# Minibinder design against Archease

The target is Archease from Chloroflexota, or possibly one domain of it.

Target sequence: MIDAMGRGFEEVSHTADVALRIWGRDLAELFINAARGLAWLMADPDTVQPTVAVPLELTAYDAETLLVSWLGELLYRNERDGTLFTTFEIEEITPTHLRGVAKGGPAQEIRQPIKAVTFSDLAIRRAERGLEVTVVFDV

Starting binder sequence: QALRLKVDPDNLDDFKDGVEVTIALVDPDGDTLVEHTFRIVVEPDKQILEEPVEIDGVEFHWSAKLYDDDRLDIFGVLPKGDKVERAKETLRR

Structure prediction before any mutation:
């Protein structure tokens, strides 16, 4: 458990959209916590029984673009087939490449639809809790 | 300065037939400083990440991913010193 780290995300104030501050001890934990935060924004992840597993492999110019692509993939698949991804295994990650598995299932209710993941003020930085990023979602 | 993307599909009903991408650097007044238009074809559920394009001393990086044939994401990246400008454009059916 990472009790000292908490769950690795928190909602932060934004006037027009929704934003999460996300942290992790390394890049893999940062990406997992970002994905868990996305699911938490959209629904109650505790009500989701993982019934599907989807392998994913992504390449991007840098870690910020990779993160937007990662979250965008999860959001697209939710829009396409209703799967809310709640559990994640990252097999390999660098700033430009990710290979892993996302697991999820139907959500009983979407409480916050998300239109898009944005680049607004997006910068991964080192901070006291390891890596940290704030992601702004278009709603 | 901002990075802008414009994407025009060859076939509004089928993005796998190809799209025309315009990537541009725009100053704070909205005037285009540099732009480049090119055509790409992305296979369903695949992505492209190719060598950057250099236009008038400006190096543009881009990538694209097609989801099935009904959503296409285009990413643009412009490294400038220790800052990076990024943009995304999404086509949906």

All structures and binding outcomes described here come from computation, and none has been measured.

## The binder's strands and target Y61

The first variant carries L3A, in the binder's first strand, where the leucine has no stable contact with the target. Predicted affinity is essentially unchanged. The alanine also stays out of the interface, and although binder L49 loses touch with target A60, that seems to matter little. The starting design is kept.

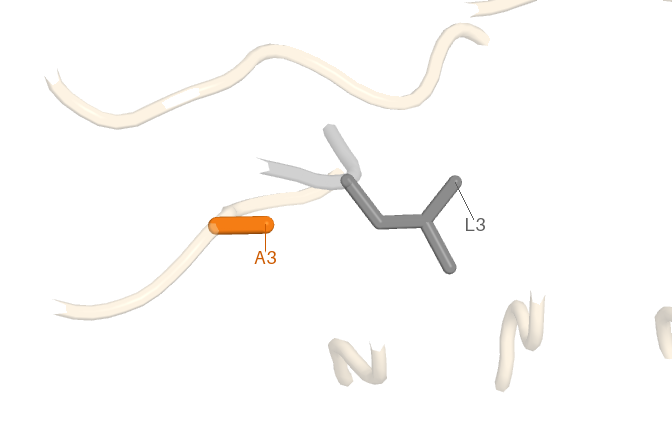
L3A, with the old binder overlaid on the new pose, uses the close-up colours of gray for the old side chain, orange for the new and blue for target residues, though none is near enough to draw here. Only one of the repeated predictions is pictured each time, with dashes for its possible hydrogen bonds; the text follows the consensus of the predictions, so the two can differ.

H61I replaces a histidine in binder strand 5 that rests against target Y61. This variant is a poorer predicted binder and is dropped. Isoleucine still meets the tyrosine, but binder Q47 loses its hydrogen bond to the target T59 backbone, and binder L49 leaves target A60. A flat ring may suit the tyrosine better than a branched side chain does.

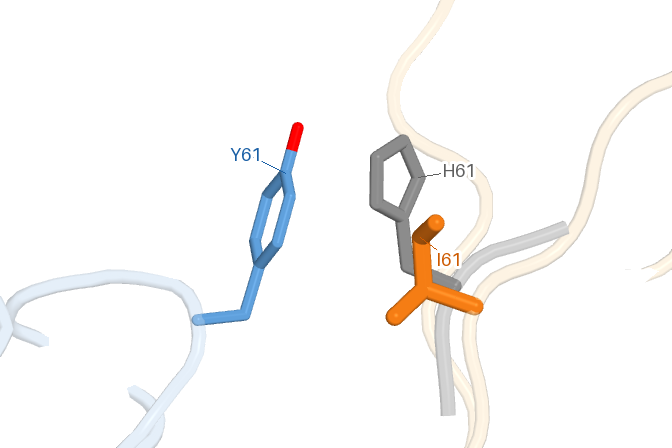
H61I is shown with target Y61.

Next along the strand, W62L shrinks a binder tryptophan that makes no lasting target contact. Predicted affinity rises, and this becomes the best design so far. Leucine does not reach the target either, and the hydrogen bond from binder D70 to target Y76 disappears. The contacts do not explain the gain, which may come from how the binder's own strands settle.

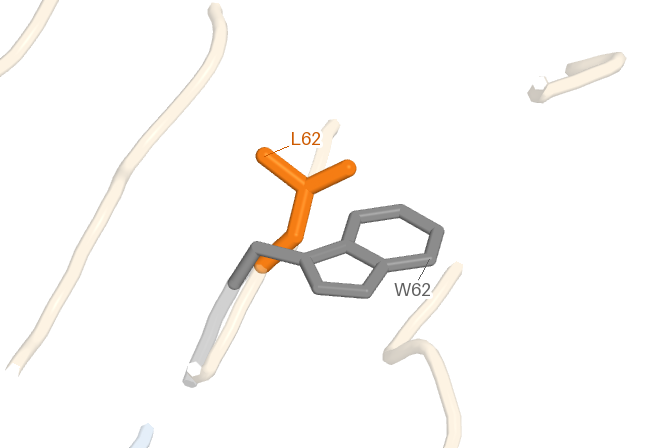
W62L is shown with no target residue close enough to draw.

## The loops facing target T59 and R80

Q47N, A87V and R92F are made together on the W62L design. Binder Q47 lies against target T59 and hydrogen-bonds to its backbone, while binder A87 only grazes target F119. Binder R92 forms a salt bridge with target E79 and a hydrogen bond to the target K115 backbone. The variant ranks far lower and is discarded. N47 contacts target L58 instead, V87 remains marginal, and F92 holds no contact. Binder L49 and F75 also lose target T59 and V68, respectively. The missing polar contacts are a plausible cause, but the blame cannot be divided.

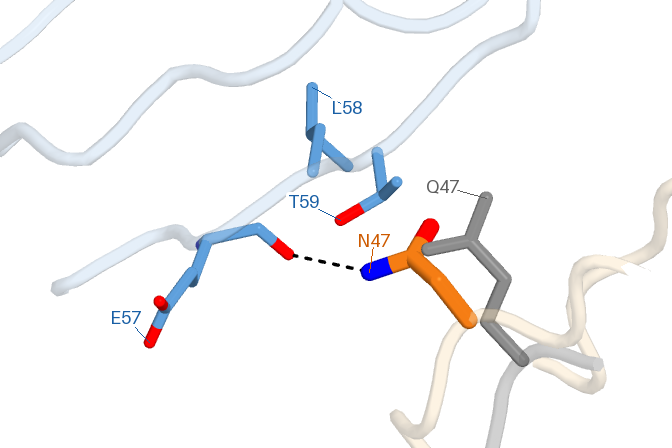
Q47N is shown with target E57, L58 and T59.

Another variant combines Q47G, D68N and A87V. Besides the glutamine at target T59 and the alanine near target F119, it changes a binder loop aspartate that hydrogen-bonds to target Y76 and pairs with target R80. Predicted affinity falls sharply, so the W62L design stays. G47 has no stable contact, N68 keeps just a hydrogen bond to target R80, and binder Y67 stops hydrogen-bonding to target E73. A neutral amide probably holds arginine less well than a carboxylate does, though the other mutations may contribute.

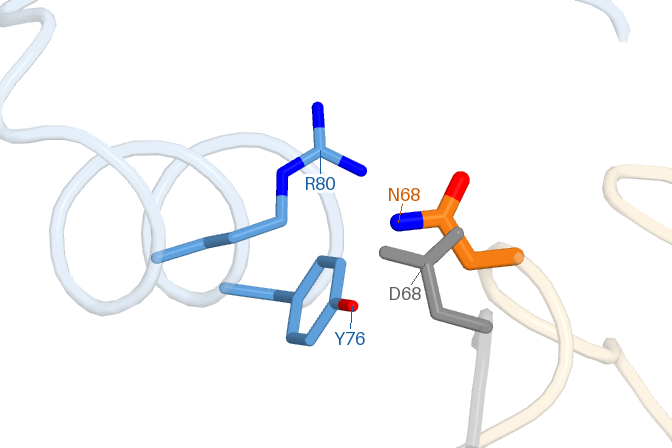
D68N is shown with target Y76 and R80.

Q47M, D68S and R71Y alter the same two loop positions, along with a binder arginine that lies on target Y76 and forms a salt bridge with target E79. The combination comes out far behind in the prediction and is not kept. M47 touches target T59 and A60 without a hydrogen bond, S68 just brushes target Y76, and Y71 retains only the packing on that tyrosine. Binder K65 gains a hydrogen bond to target S69 amid other shifts, but this apparently cannot replace the lost charge pairs and backbone bond.

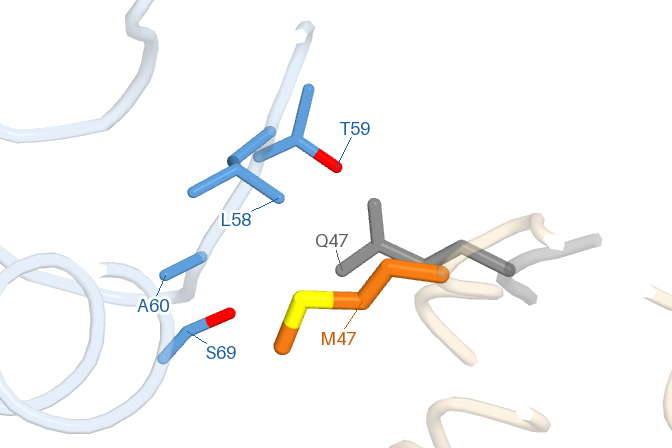
Q47M is shown with target L58, T59, A60 and S69.

## The surface around target F119

V84P, R86Y and A87R all fall in binder strand 7. V84 skims target Y61 and D62, and A87 skims target F119. R86 forms salt bridges with target D62 and E64 while lying against E64 and F119. Predicted affinity decreases steeply, and the mutations are dropped. Y86 hydrogen-bonds to target D62 and contacts D62, E64 and F119. P84 is marginal, R87 finds no partner, and binder F75 loses target S69. Proline may distort the strand, but this variant cannot separate that from the changes in charge.

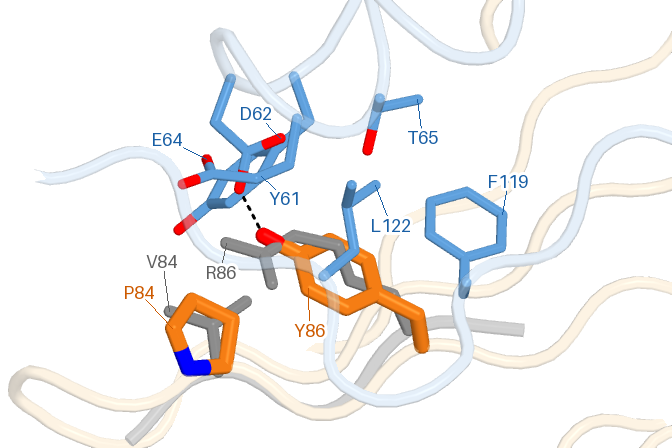
R86Y and V84P are shown with target Y61, D62, E64, T65, F119 and L122.

F75Y adds a hydroxyl to the strand 6 phenylalanine, which sits against target T65, V68, S69 and F119. The variant ranks about level with the best design so far, which keeps its phenylalanine. Tyrosine retains target T65, S69 and F119 but loses V68, suggesting that the ring does the work and the hydroxyl adds nothing.

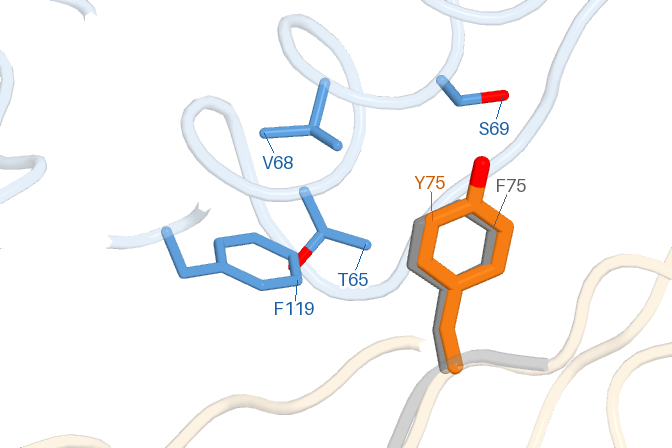
F75Y is shown with target T65, V68, S69 and F119.

F75A changes that same ring, accompanied by Y67F and R92K. Binder Y67 lies against target E73 and Y76 and hydrogen-bonds to E73, while binder R92 reaches target E79 and K115. The result is a poorer predicted binder, and it is set aside. A75 only grazes target T65 and K92 has no stable contact. F67 keeps its packing without the hydrogen bond, and binder K65 now lies against target E73. The gap left by the ring at 75 is a likely cost, though it is not tested alone.

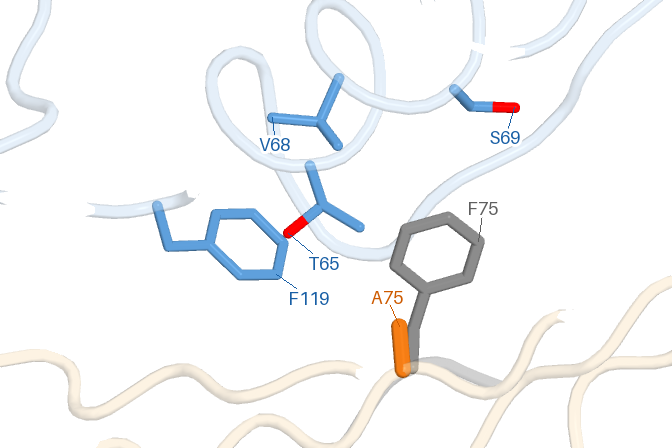
F75A is shown with target T65, V68, S69 and F119.

H61I, R71W and R86V put hydrophobic side chains at three binder positions. The old residues touch target Y61, target Y76 and E79, and target D62, E64 and F119, respectively. This variant ranks much lower and is not carried forward. No reliable pose emerges, so new contacts cannot be read. H61I is already unfavorable alone, and removing both arginines from an acidic surface probably adds to the damage.

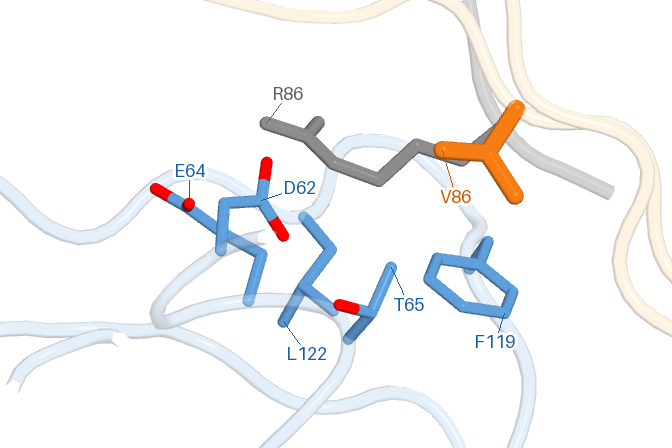
R86V is shown with target D62, E64, T65, F119 and L122.

## Target Y76 and Y61

The next variant has H61I, D68E and A87F, changing the histidine on target Y61, the aspartate at target Y76 and R80, and the alanine beside target F119. Predicted affinity falls a long way, leaving the W62L design in place. E68 keeps the salt bridge but not the bond to target Y76, and F87 adds little contact. I61 still touches target Y61, but that tyrosine trades binder V77 and P79 for L49, S63 and the E50 backbone. Binder F75 also loses target V68. The rearrangement may be costly, though no single mutation can be blamed.

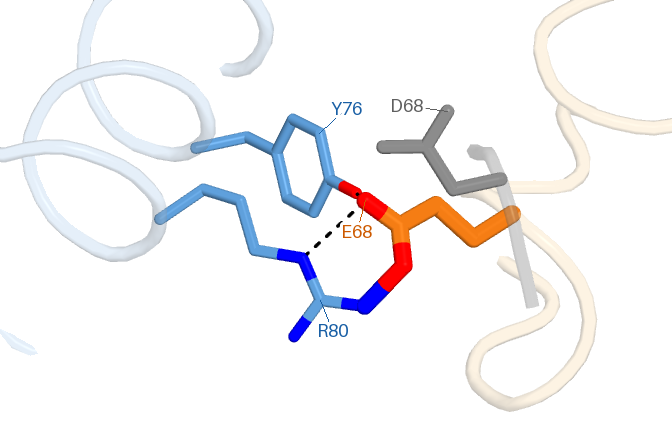
D68E is shown with target Y76 and R80.

Y67F, R71K and L78V come together. Binder Y67 hydrogen-bonds to target E73 and lies against it and Y76, binder R71 contacts target Y76 and E79, and binder L78 has no stable target contact. The variant comes out ahead in the prediction and becomes the best design so far, carrying all three mutations plus W62L. F67 and K71 keep their packing but give up the hydrogen bond and salt bridge, and V78 stays out of the interface. Binder K65 now lies against target E73, binder D68 against target Y76, and binder D70 regains its hydrogen bond to that tyrosine. A closer fit around these target residues may outweigh the losses, but the credit belongs to the set.

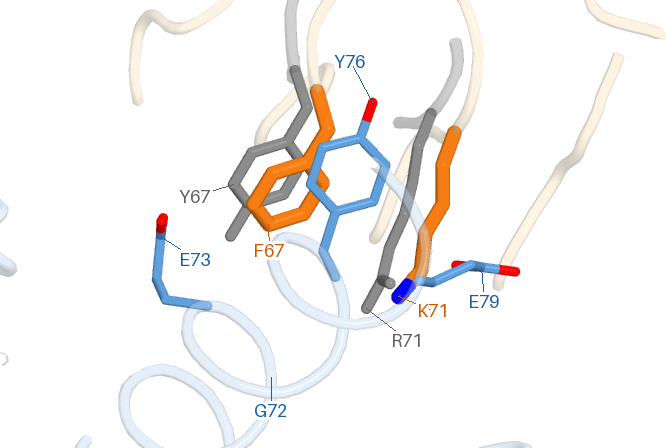
Y67F and R71K are shown with target G72, E73, Y76 and E79.

On this new background, A24K, H61E and F75Y change a strand 2 alanine with no target contact, the histidine on target Y61, and the ring at target T65, V68, S69 and F119. Predicted affinity decreases, and none is kept. K24 makes no contact, and Y75 loses target S69. E61 touches target Y61, which again swaps binder V77 and P79 for L49 and the E50 backbone. Since F75Y was neutral earlier, H61E is a reasonable suspect, although A24K is not excluded.

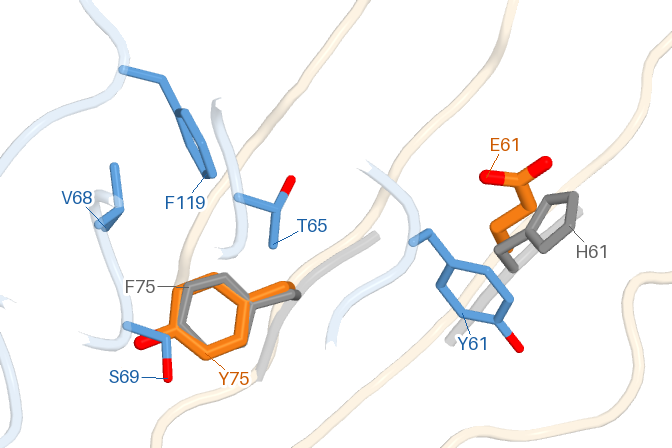
F75Y and H61E are shown with target Y61, T65, V68, S69 and F119.

## The acidic patch at target D62 and E64, and the interface rim

R86P by itself replaces the binder arginine that pairs with target D62 and E64 and lies on F119. It is a much poorer predicted binder and is discarded. The model cannot place it on the target with confidence. Proline lacks both the long side chain and the backbone NH that a strand normally uses, so lost contacts and a disturbed strand could each contribute.

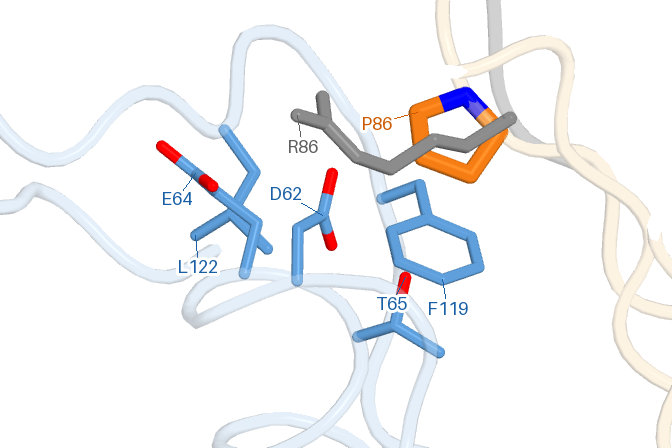
R86P is shown on the earlier design's pose, with target D62, E64, T65, F119 and L122.

K65R, K71E and R86Y alter three basic binder residues. K65 forms a salt bridge with target E73, K71 rests on target Y76, and R86 spans target D62, E64 and F119. The variant finishes far behind in the prediction and is dropped. It has no dependable pose. One possible reason is that binder E71 brings negative charge near target E73 and E79 just as position 86 loses its positive charge.

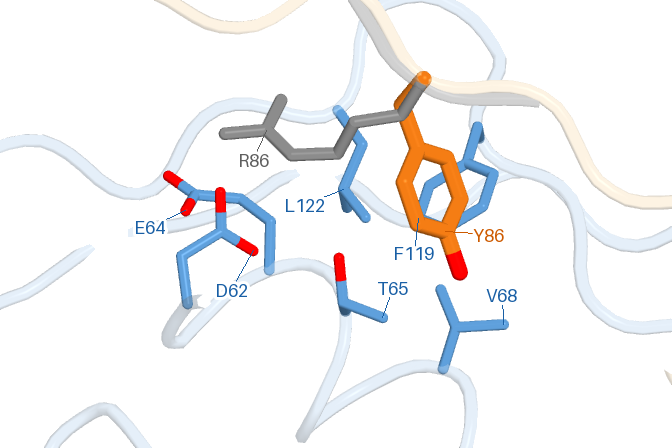
R86Y is shown on the earlier design's pose, with target D62, E64, T65, V68, F119 and L122.

L49H changes a binder loop leucine that touches target T59. Predicted affinity holds about steady, and the leucine is retained. Histidine keeps the contact and adds a hydrogen bond to the target T59 backbone, while binder Q47 and K65 stop packing against target T59 and E73, respectively. The gain and the losses may cancel.

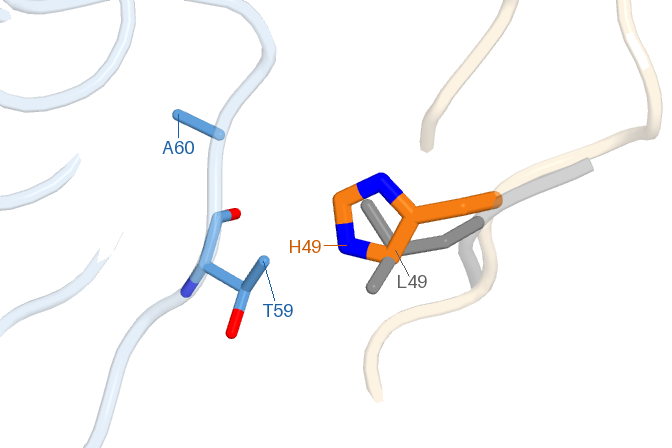
L49H is shown with target T59 and A60.

R86I puts a branched hydrophobic residue in place of the arginine at target D62, E64 and F119. Predicted affinity falls heavily, so arginine stays. Again, no trustworthy pose is found. Isoleucine suits strands well, which suggests that the problem is its short reach and its inability to bond with the target's carboxylates.

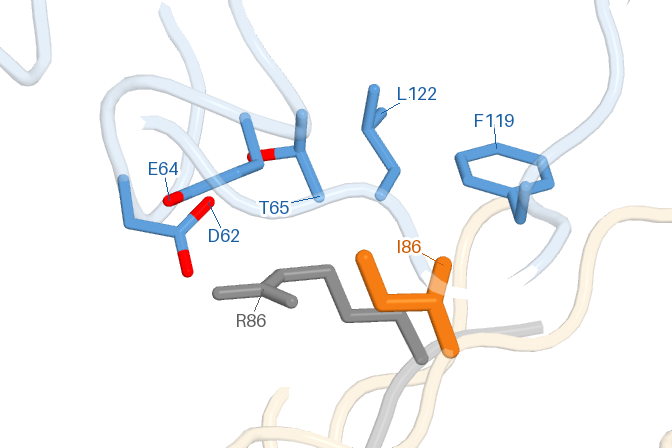
R86I is shown with target D62, E64, T65, F119 and L122.

R92H replaces the arginine near the binder's C terminus, whose contact in this background is a salt bridge with target E79. The variant ranks about the same and is not adopted. Histidine makes no stable contact, and binder D70 loses its hydrogen bond to target Y76. The salt bridge appears dispensable, perhaps because it is exposed to water.

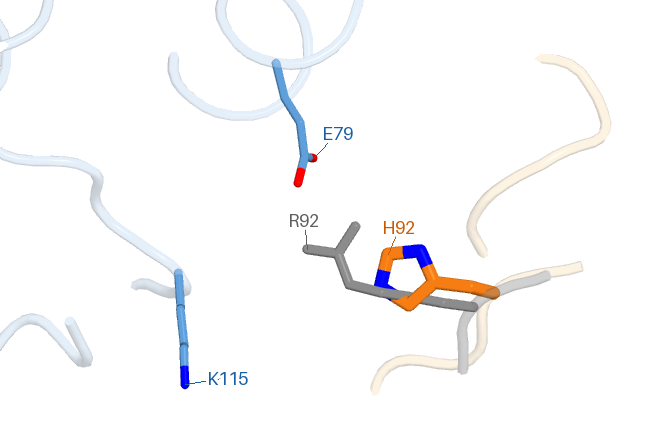
R92H is shown with target E79 and K115.

R86Y is also made alone, replacing the arginine's salt bridges to target D62 and E64 and its contact with F119. Predicted affinity scarcely moves, and the best design so far is unchanged. Tyrosine hydrogen-bonds to target D62 and lies against D62, E64 and F119, while binder Q47 shifts its packing from target T59 to L58. Reach and a polar tip therefore seem sufficient without a charge. The earlier losses involving R86Y probably depend on the accompanying mutations.

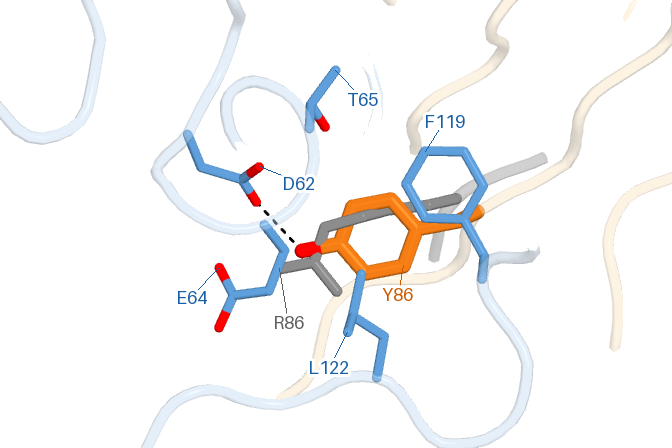
R86Y is shown with target D62, E64, T65, F119 and L122.

## The whole interface

The best design overall carries W62L, Y67F, R71K and L78V. It is a far better predicted binder than the starting design, and its interface is modelled with confidence.

Final binder sequence: QALRLKVDPDNLDDFKDGVEVTIALVDPDGDTLVEHTFRIVVEPDKQILEEPVEIDGVEFHLSAKLFDDDKLDIFGVVPKGDKVERAKETLRR

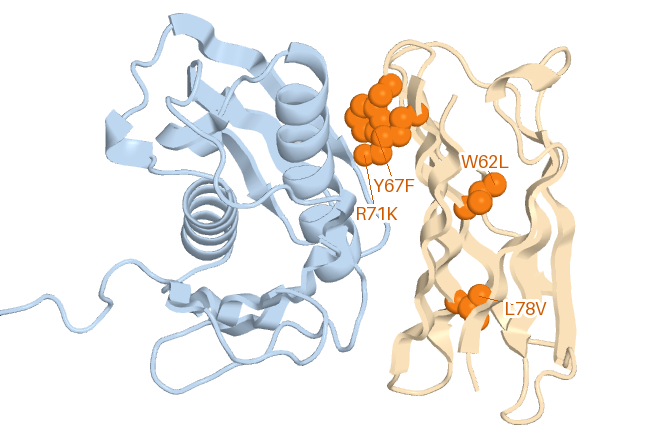
The final complex is shown with the target in pale blue, the binder in pale orange and the side chains that differ from the start as orange spheres.

The predictions most clearly favor a long side chain with a polar tip at binder position 86, able to reach target D62 and E64 while covering F119. Arginine and tyrosine both serve, whereas isoleucine and proline should be avoided. They also favor an aromatic ring at binder 75, over target T65 and F119, and histidine rather than isoleucine at binder 61, which joins binder V77 and P79 against target Y61.

Around target E73, Y76 and R80, the favored binder set is K65, F67, D68, D70 and K71, combining nonpolar packing with complementary charges. Binder Q47 and K88 hydrogen-bond to the target backbone at T59 and V117, respectively. Keeping Q47 and D68 is prudent, although their replacements were only tried in combinations, and K88 was never varied. Binder positions 3, 49 and 92 tolerate the single mutations tried. Residues outside the interface also deserve attention, since leucine at binder 62 raises predicted affinity without any stable target contact.